# Design review: a minibinder for an archaeal DUF3795 protein

The target is a DUF3795 domain-containing protein from Archaea.

Target sequence: MAEAIAYCGLDCSKCDAFIATQTEDLERMEQIAERWTRELGAQFTAQDTVCGGCLSSRISGWCQRICLIRPCAEKRGVETCAHCSDYQCEKLERFLSDEPKAREYLEATKKSLLDTN

Starting binder sequence: SELQKMKDEYRNQRVELRILERRNPEKISFDELQNYEDLKESFKELKEKFLARGDDSREARELIREIEEFIKKVERLLKRIRRVVEEKERRKNQ

Backbone model:
């Protein structure tokens, strides 16, 4: 599964919901929904776990109801958060505090952009 | 590629249909009927995208027919589910 990197730098190919969708694993989707419902204090169904990736036309209920980054990135029309003039904004930094690989990706992307400019 | 994105979309719609088919009609709320309508419209929109490509290959024609069959399946499912849900709502309002 090539090039499934979210606006925030997360690798969707390692996301449980994305994997379950790609493999059409309905039982895994039910397990994911149960976990989300328990952990997030809101009702999620297996249908909510269908996800084609952050940049796709079909995003999960987590992406729709929980994520603050995707709607901002889409509204601003940036390719990733590293492309945003407000890179390292508070909401992104809060998200990345527990996501070191996503941070690594965005930092590498930012460095690449500065090197070509 | 754009074609691959459309094929990925098709897979996602097929997965969603399989999930909705497993739902117990007696557990479906009135608001959830929209999920079935939305899926039907998504299949229709995807069919139009494939048609707009103008691909006359046998593979493309078979894909269009598959999508048409899925649209019919969603329509039949929605018809059955709507009847059950609306009767349940009628009983609640007595």
């Amino acid at each position: 599964m090539a090039e499934a990197i979210a606006y925030c730098g997360l690798d969707c190919s390692k996301c449980d919901a994305f994997i379950a969708t790609q493999t059409e694993d309905l039982e895994r989707m039910e397990q994911i929904a149960e976990r989300w419902t328990r952990e997030l204090g809101a009702q999620f169904t297996a249908q909510d776990t269908v996800c084609g990736g952050c940049l796709s036309s079909r995003i999960s209920g987590w992406c729709q109801r929980i994520c603050l980054i995707r709607p901002c990135a889409e509204k601003r029309g940036v390719e990733t958060c590293a492309h945003c003039s407000d890179y390292q904004c508070e909401k992104l930094e809060r998200f990345l505090s527990d996501e070191p690989k996503a941070r690594e990706y965005l930092e590498a992307t930012k460095k690449s952009l500065l090197d070509t400019n | 590629s754009e074609l691959q994105k459309m094929k990925d979309e098709y897979r996602n719609q097929r997965v969603e249909l399989r999930i909705l088919e497993r739902r117990n009609p007696e557990k479906i709320s009135f608001d959830e009927l929209q999920n079935y309508e939305d899926l039907k419209e998504s299949f229709k929109e995807l069919k139009e995208k494939f048609l707009a490509r103008g691909d006359d290959s046998r593979e493309a024609r078979e894909l269009i027919r598959e999508i048409e069959e899925f649209i019919k399946k969603v329509e039949r499912l929605l018809k059955r589910i709507r009847r059950v849900v609306e009767e349940k709502e009628r009983r609640k309002n007595q």

All structures and changes in binding described here are predicted, not measured.

## Val15→His

Val15→His, in the binder's first helix, is predicted to strongly disfavor binding. In the starting design, Val15 rests against the target's Glu24 and Met29, whereas the mutant cannot be placed reliably on the target. A larger, more polar ring may fit poorly where a small hydrocarbon side chain sat. Valine stays.

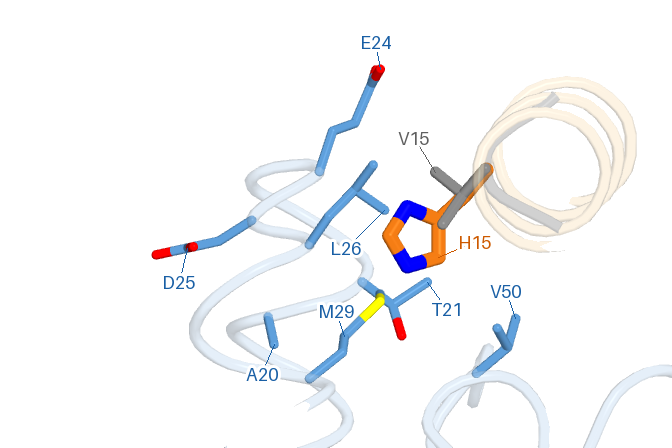
Val15→His overlaid on the earlier pose near the target's Thr21, Glu24, Met29 and Val50, with the old side chain gray, the new one orange and target residues blue. The close-ups each come from a single predicted structure, whose polar contacts are dashed; the text counts only contacts that most of the models share.

## Asn12→Asp/Glu16→Tyr

Once Asn12→Asp/Glu16→Tyr is made, the predicted interaction is strengthened. Binder Asn12 only grazed the target, while Asp12 settles against its Arg58, putting a negative charge near a positive one. Binder Glu16 had a hydrogen bond to the target's Gln47 and a salt bridge to Arg58. Tyr16 gives up those bonds but lies against both residues and reaches the target's Val50.

Elsewhere on the binder, Gln13 gains a hydrogen bond to target Arg58 and Val15 reaches target Val50, while Arg11 loses touch with target Glu24 and Asn35 with target Gln47. Broader coverage by the aromatic ring may help, but the mutations cannot be credited separately. Both are carried forward in what is now the best design so far.

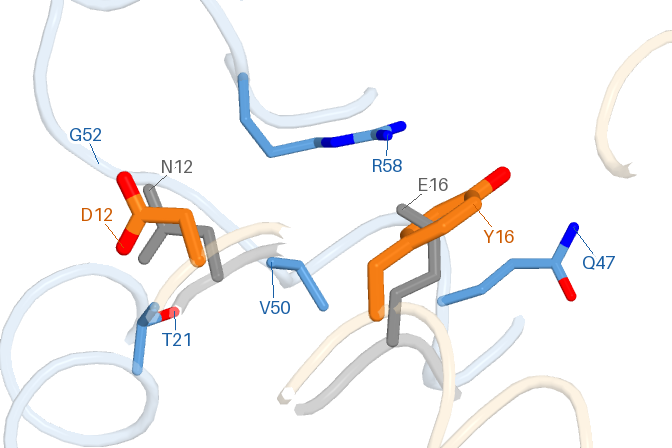
Asn12→Asp/Glu16→Tyr beside the target's Gln47, Val50 and Arg58.

## Leu46→Asn

Against the best design so far, Leu46→Asn likely loses on binding by a wide margin. Leu46, in the binder's second helix, has no lasting target contact, yet the mutant yields no dependable complex. Contacts do not explain this; possibly the leucine supports the binder's own fold in a way polar asparagine cannot. Leucine is kept.

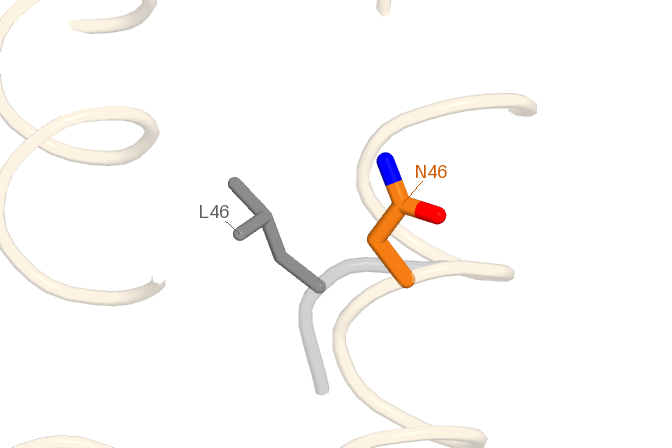
Leu46→Asn overlaid on the earlier pose, with no target residue near enough to draw.

## Lys5→Glu/Arg23→Gln

The prediction places Lys5→Glu/Arg23→Gln below the best design so far. Binder position 5 has no regular target contact with either residue, and position 23, in the loop after the first helix, only brushes the target's Gln47 before and after. However, binder Gln13 loses its hydrogen bond to target Arg58, and binder Leu20 leaves Gln47. Both mutations make the binder more negative, which might suit this acidic target less well, but the cause is unresolved. Neither is adopted.

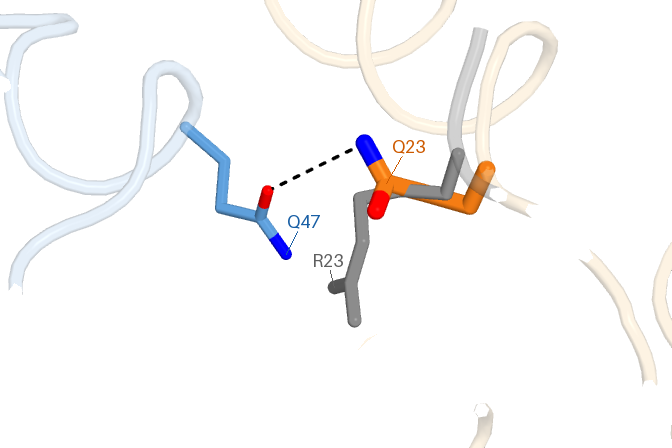
Arg23→Gln next to the target's Gln47.

## Val15→Ile/Arg23→Gln

With Val15→Ile/Arg23→Gln, predicted affinity falls sharply. Binder Val15 had been nestled among the target's Glu24, Met29 and Val50, with binder Arg23 at the fringe of Gln47. The mutant has no trustworthy binding position. Isoleucine's extra carbon may crowd the site, though this pair alone cannot assign blame. Both mutations are dropped.

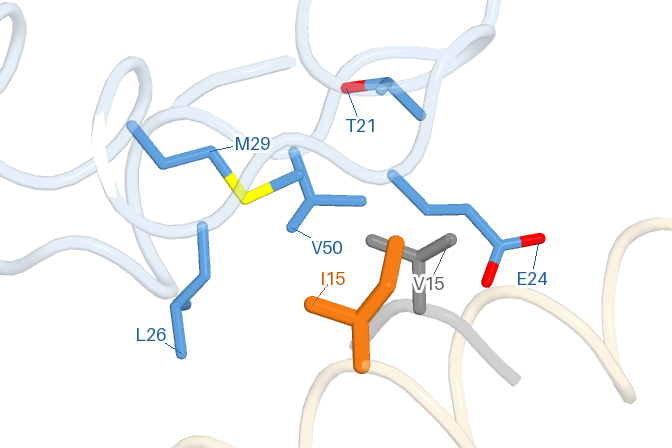
Val15→Ile among the target's Thr21, Glu24, Leu26, Met29 and Val50.

## Gln13→Met/Tyr16→Arg

Gln13→Met/Tyr16→Arg, within the binding helix, is expected to weigh heavily against binding. No reliable complex emerges, so any explanation rests on the old contacts. Methionine cannot reproduce binder Gln13's side-chain hydrogen bonding with the target's Arg58. Arginine replaces the ring that covered target Gln47, Val50 and Arg58, and would bring like charges together. Either could be harmful, and neither is retained.

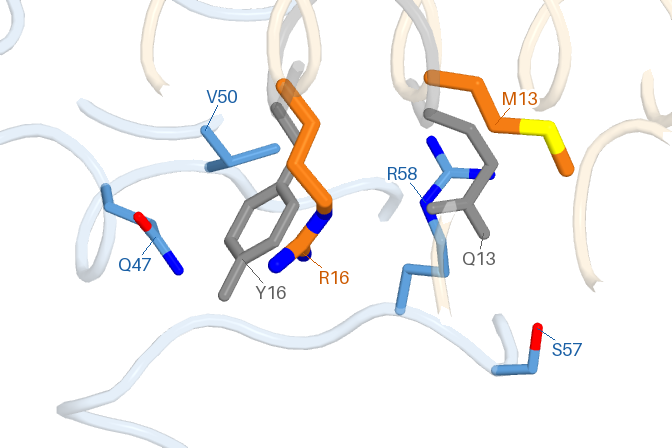
Gln13→Met/Tyr16→Arg near the target's Gln47, Val50, Ser57 and Arg58.

## Ile19→Leu

After Ile19→Leu, the modelled interaction is greatly strengthened. At this position in the binder's first helix, both residues touch the target's Leu26, Met29, Ala46 and Gln47, a largely nonpolar patch formed by helices. Binder Arg11 regains contact with target Glu24, while binder Val15 loses target Val50.

Since the side chains are isomers with the same partners, shape is the likely difference. Leucine branches farther from the backbone, which may fit the patch better and generally suits a helix. The mutant becomes the best design so far.

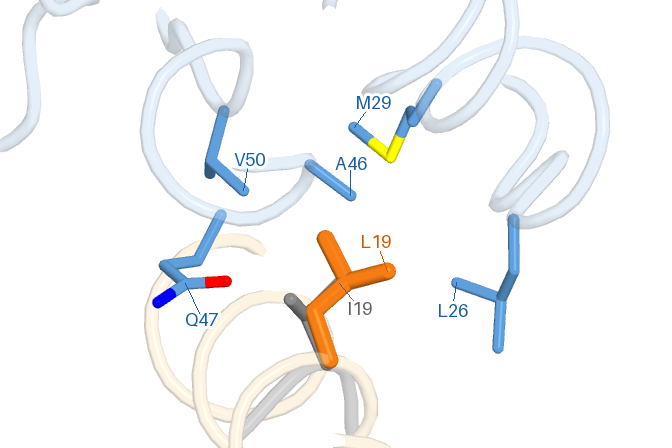
Ile19→Leu against the target's Leu26, Met29, Ala46, Gln47 and Val50.

## Val15→Ile

Compared with the best design so far, Val15→Ile likely loses badly on binding. Ile15 keeps valine's contacts with the target's Glu24 and Met29 and adds Thr21. Yet binder Leu19 separates from Met29, binder Arg23 from target Gln47, and binder Gln13 no longer bonds to target Arg58. As with histidine, extra bulk here may keep the helix from seating properly. This mutation could also account for the earlier loss with Val15→Ile/Arg23→Gln. Valine remains.

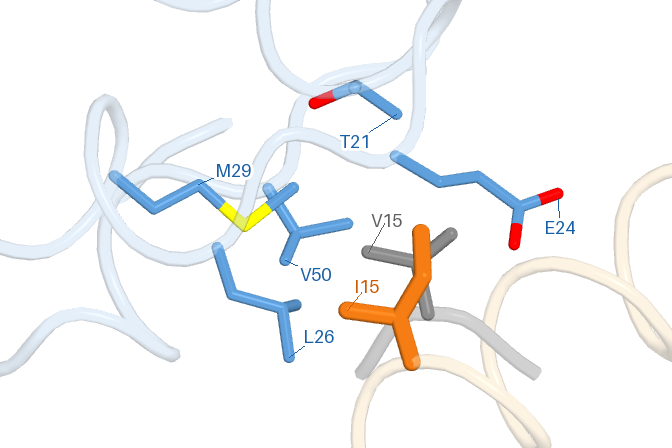
Val15→Ile facing the target's Thr21, Glu24, Leu26, Met29 and Val50.

## Arg22→Ala

Arg22→Ala ranks below the best design so far in predicted binding. Near the end of the binder's first helix, Arg22 lies along the target's Leu26 and forms a salt bridge with Glu30. Alanine reaches neither. The loss probably reflects arginine's double role, with a hydrocarbon stem for the leucine and a charged tip for the glutamate. Arginine is kept.

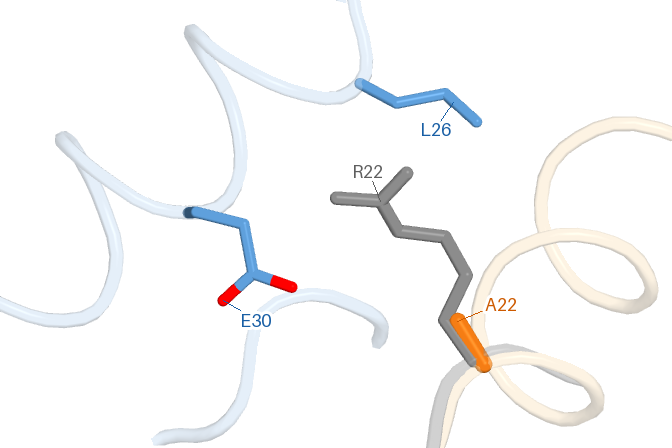
Arg22→Ala opposite the target's Leu26 and Glu30.

## Tyr16→Met

With Tyr16→Met, affinity will probably decrease a great deal. Binder Met16 still touches the target's Gln47, Val50 and Arg58, but the hydrogen bond from binder Gln13 to Arg58 disappears. Reaching the same residues is evidently not enough. A flat, rigid ring may support the arginine and glutamine side chains better than a flexible chain does. Tyrosine stays.

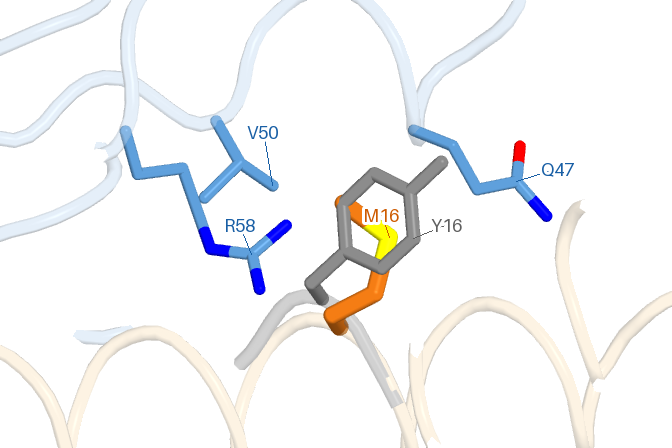
Tyr16→Met beside the target's Gln47, Val50 and Arg58.

## Lys5→Glu/Asn35→Tyr

Lys5→Glu/Asn35→Tyr is computed to be highly unfavorable for binding. Neither binder position holds a persistent target contact before or after, but the surrounding interface shifts. Binder Arg14 gains a salt bridge to target Glu24, and binder Tyr36 a hydrogen bond to target Gln47. Meanwhile, binder Glu9 and Gln13 lose their hydrogen bonds to target Ser57 and Arg58, respectively, and binder Leu20 leaves Gln47. The new bonds apparently do not compensate, and the pair is set aside.

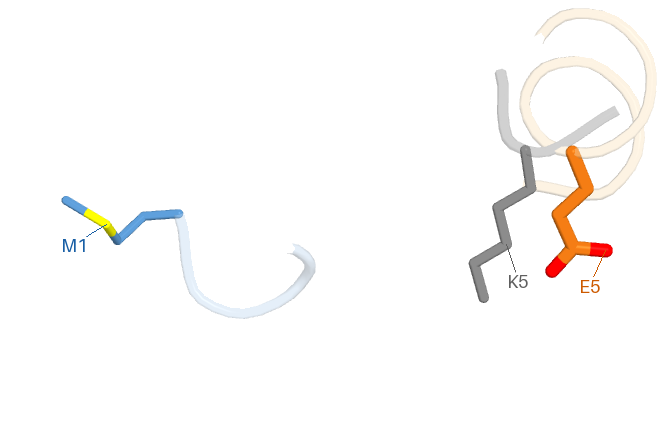
Lys5→Glu shown with the target's Met1.

## Asn35→Tyr

When Asn35→Tyr is made alone, the predicted interaction is severely undermined. Tyr35, on the binder's second helix, only skims the target's Arg58, where asparagine had no settled contact. The same gains and losses appear as in the preceding double mutant, so this mutation is sufficient to produce them without Lys5→Glu. The bulky ring may shift how the binder sits on the target. Asparagine is retained.

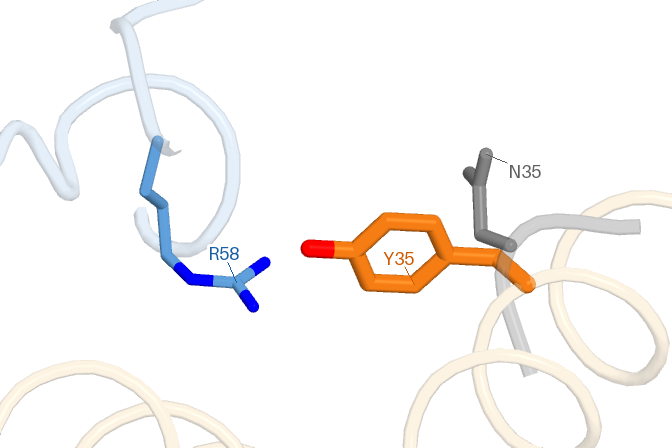
Asn35→Tyr near the target's Arg58.

## Leu20→Arg

Against the best design so far, Leu20→Arg likely suffers a large loss in binding. Leu20, in the binder's first helix, leans on the target's Gln47, and the mutant gives no credible bound arrangement. A long, charged side chain may be hard to accommodate there, or may disturb the binder's own packing. Leucine stays.

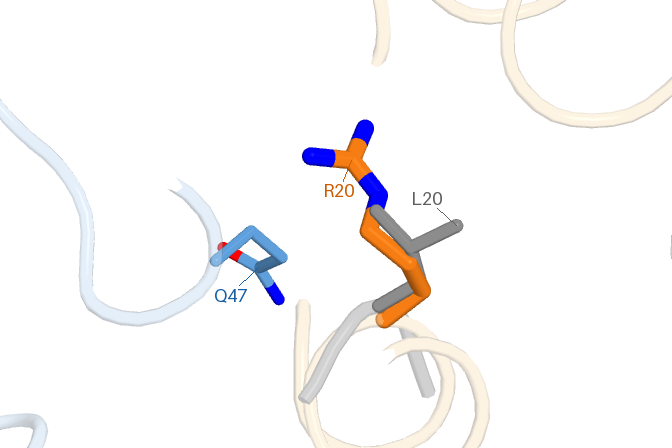
Leu20→Arg next to the target's Gln47.

## Leu19→Ile/Arg22→Lys

The prediction puts Leu19→Ile/Arg22→Lys far below the best design so far. Binder Ile19 meets the same target residues as leucine, and binder Val15 recovers its contact with target Val50. Binder Lys22 still lies against target Leu26 but lacks arginine's salt bridge to Glu30, despite having the same charge. Undoing the favorable Ile19→Leu mutation could explain the loss by itself, so lysine's share is uncertain. Neither mutation is kept.

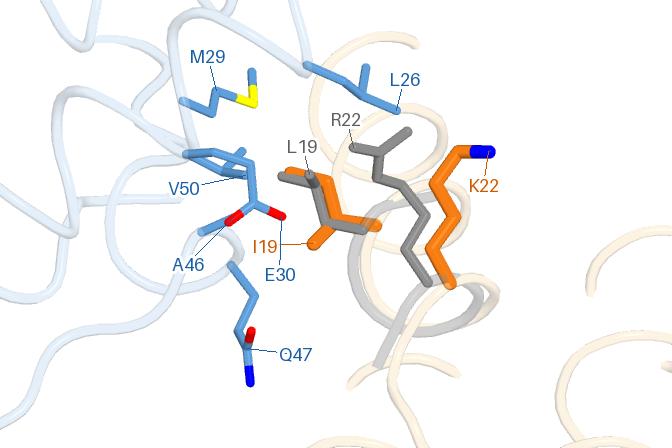
Leu19→Ile/Arg22→Lys facing the target's Leu26, Met29, Glu30, Ala46 and Gln47.

## Leu19→His

With Leu19→His, affinity is expected to decrease. Binder His19 preserves the contacts with the target's Leu26, Met29, Ala46 and Gln47, but binder Gln13 loses its bond to target Arg58 and binder Arg23 slips off Gln47. A flat, polar ring probably matches this patch less well than leucine. Together with the isoleucine result, this suggests that both shape and polarity matter. Leucine remains.

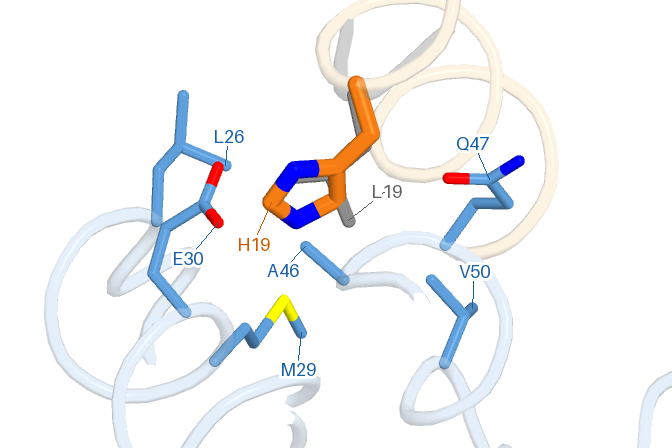
Leu19→His against the target's Leu26, Met29, Ala46 and Gln47.

## Tyr16→Leu/Arg22→His

Tyr16→Leu/Arg22→His is predicted to disfavor binding markedly. Binder Leu16 holds on to the target's Gln47 but no longer reaches Val50 or Arg58, and binder His22 loses both target Leu26 and Glu30. Arg58 gains a salt bridge with binder Glu9 while losing the hydrogen bond from binder Gln13. Shorter side chains plausibly cost coverage at both sites, although their effects cannot be separated. The pair is discarded.

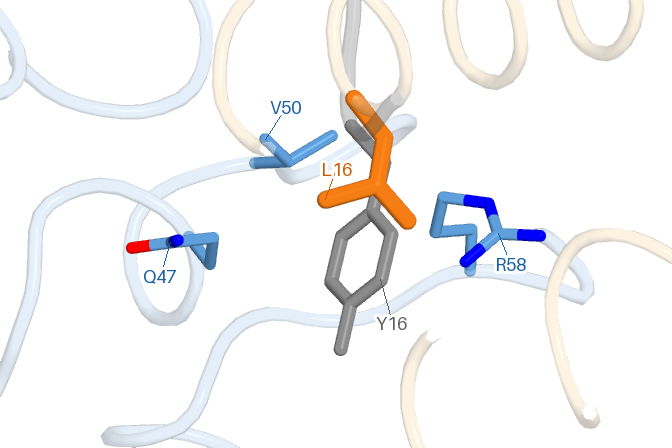
Tyr16→Leu near the target's Gln47, Val50 and Arg58.

## Tyr10→Phe/Val15→Ile

Once Tyr10→Phe/Val15→Ile is made, the computed interaction is much weaker. Binder position 10 has no sustained target contact with or without its hydroxyl. Ile15 touches the target's Glu24 and Met29 as valine did, but binder Gln13 and Arg23 again lose target Arg58 and Gln47, respectively. Val15→Ile alone causes a large predicted loss, so it is the likelier cause, and the effect of Tyr10→Phe remains unknown. Neither is carried forward.

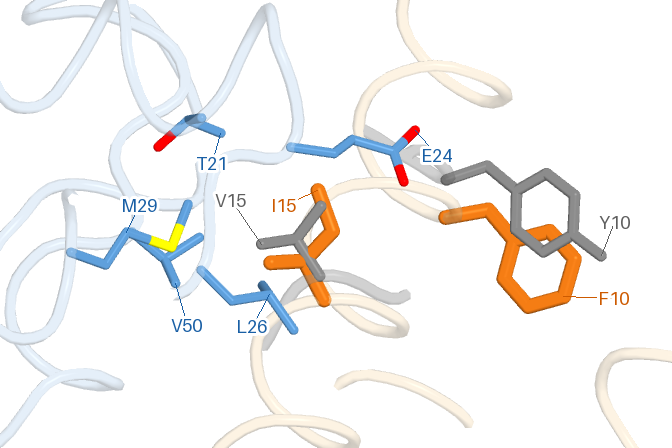
Tyr10→Phe/Val15→Ile with the target's Thr21, Glu24, Leu26, Met29 and Val50.

## The resulting design

The best design overall carries Asn12→Asp/Glu16→Tyr/Ile19→Leu. Its predicted binding is far better than that of the starting design, and its interface is modelled with confidence.

Final binder sequence: SELQKMKDEYRDQRVYLRLLERRNPEKISFDELQNYEDLKESFKELKEKFLARGDDSREARELIREIEEFIKKVERLLKRIRRVVEEKERRKNQ

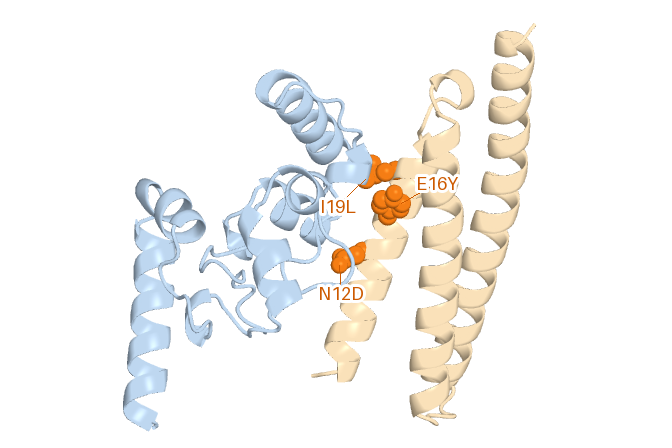
The whole final complex, with the target pale blue, the binder pale orange and the side chains that differ from the start as orange spheres.

## What this target wants from a binder

The predictions favor an interface carried by the binder's first helix, with a closely fitted nonpolar center. Position 19 does best with leucine against the target's Leu26, Met29, Ala46 and Gln47. Position 15 favors small valine beside target Glu24 and Met29, and position 16 favors aromatic tyrosine across target Gln47, Val50 and Arg58. Leucine at position 20 adds cover for Gln47.

Polar residues surround this center. On one side, binder Arg22 pairs with target Glu30, binder Arg18 with target Glu24, and binder Arg11 bonds to target Gln22, though the last two are untested by mutation. On the other, binder Asp12 and Gln13 meet target Arg58, and binder Glu9 bonds to target Ser57. The Gln13 hydrogen bond vanishes in many weaker mutants, so it may signal a well-seated helix, without guaranteeing one.

The predictions argue against extra bulk at binder position 15, methionine at 16, isoleucine or histidine at 19, arginine at 20 and shortening Arg22. They also favor keeping the binder's Asn35 and Leu46, where mutations are costly even though neither residue makes lasting contact with the target.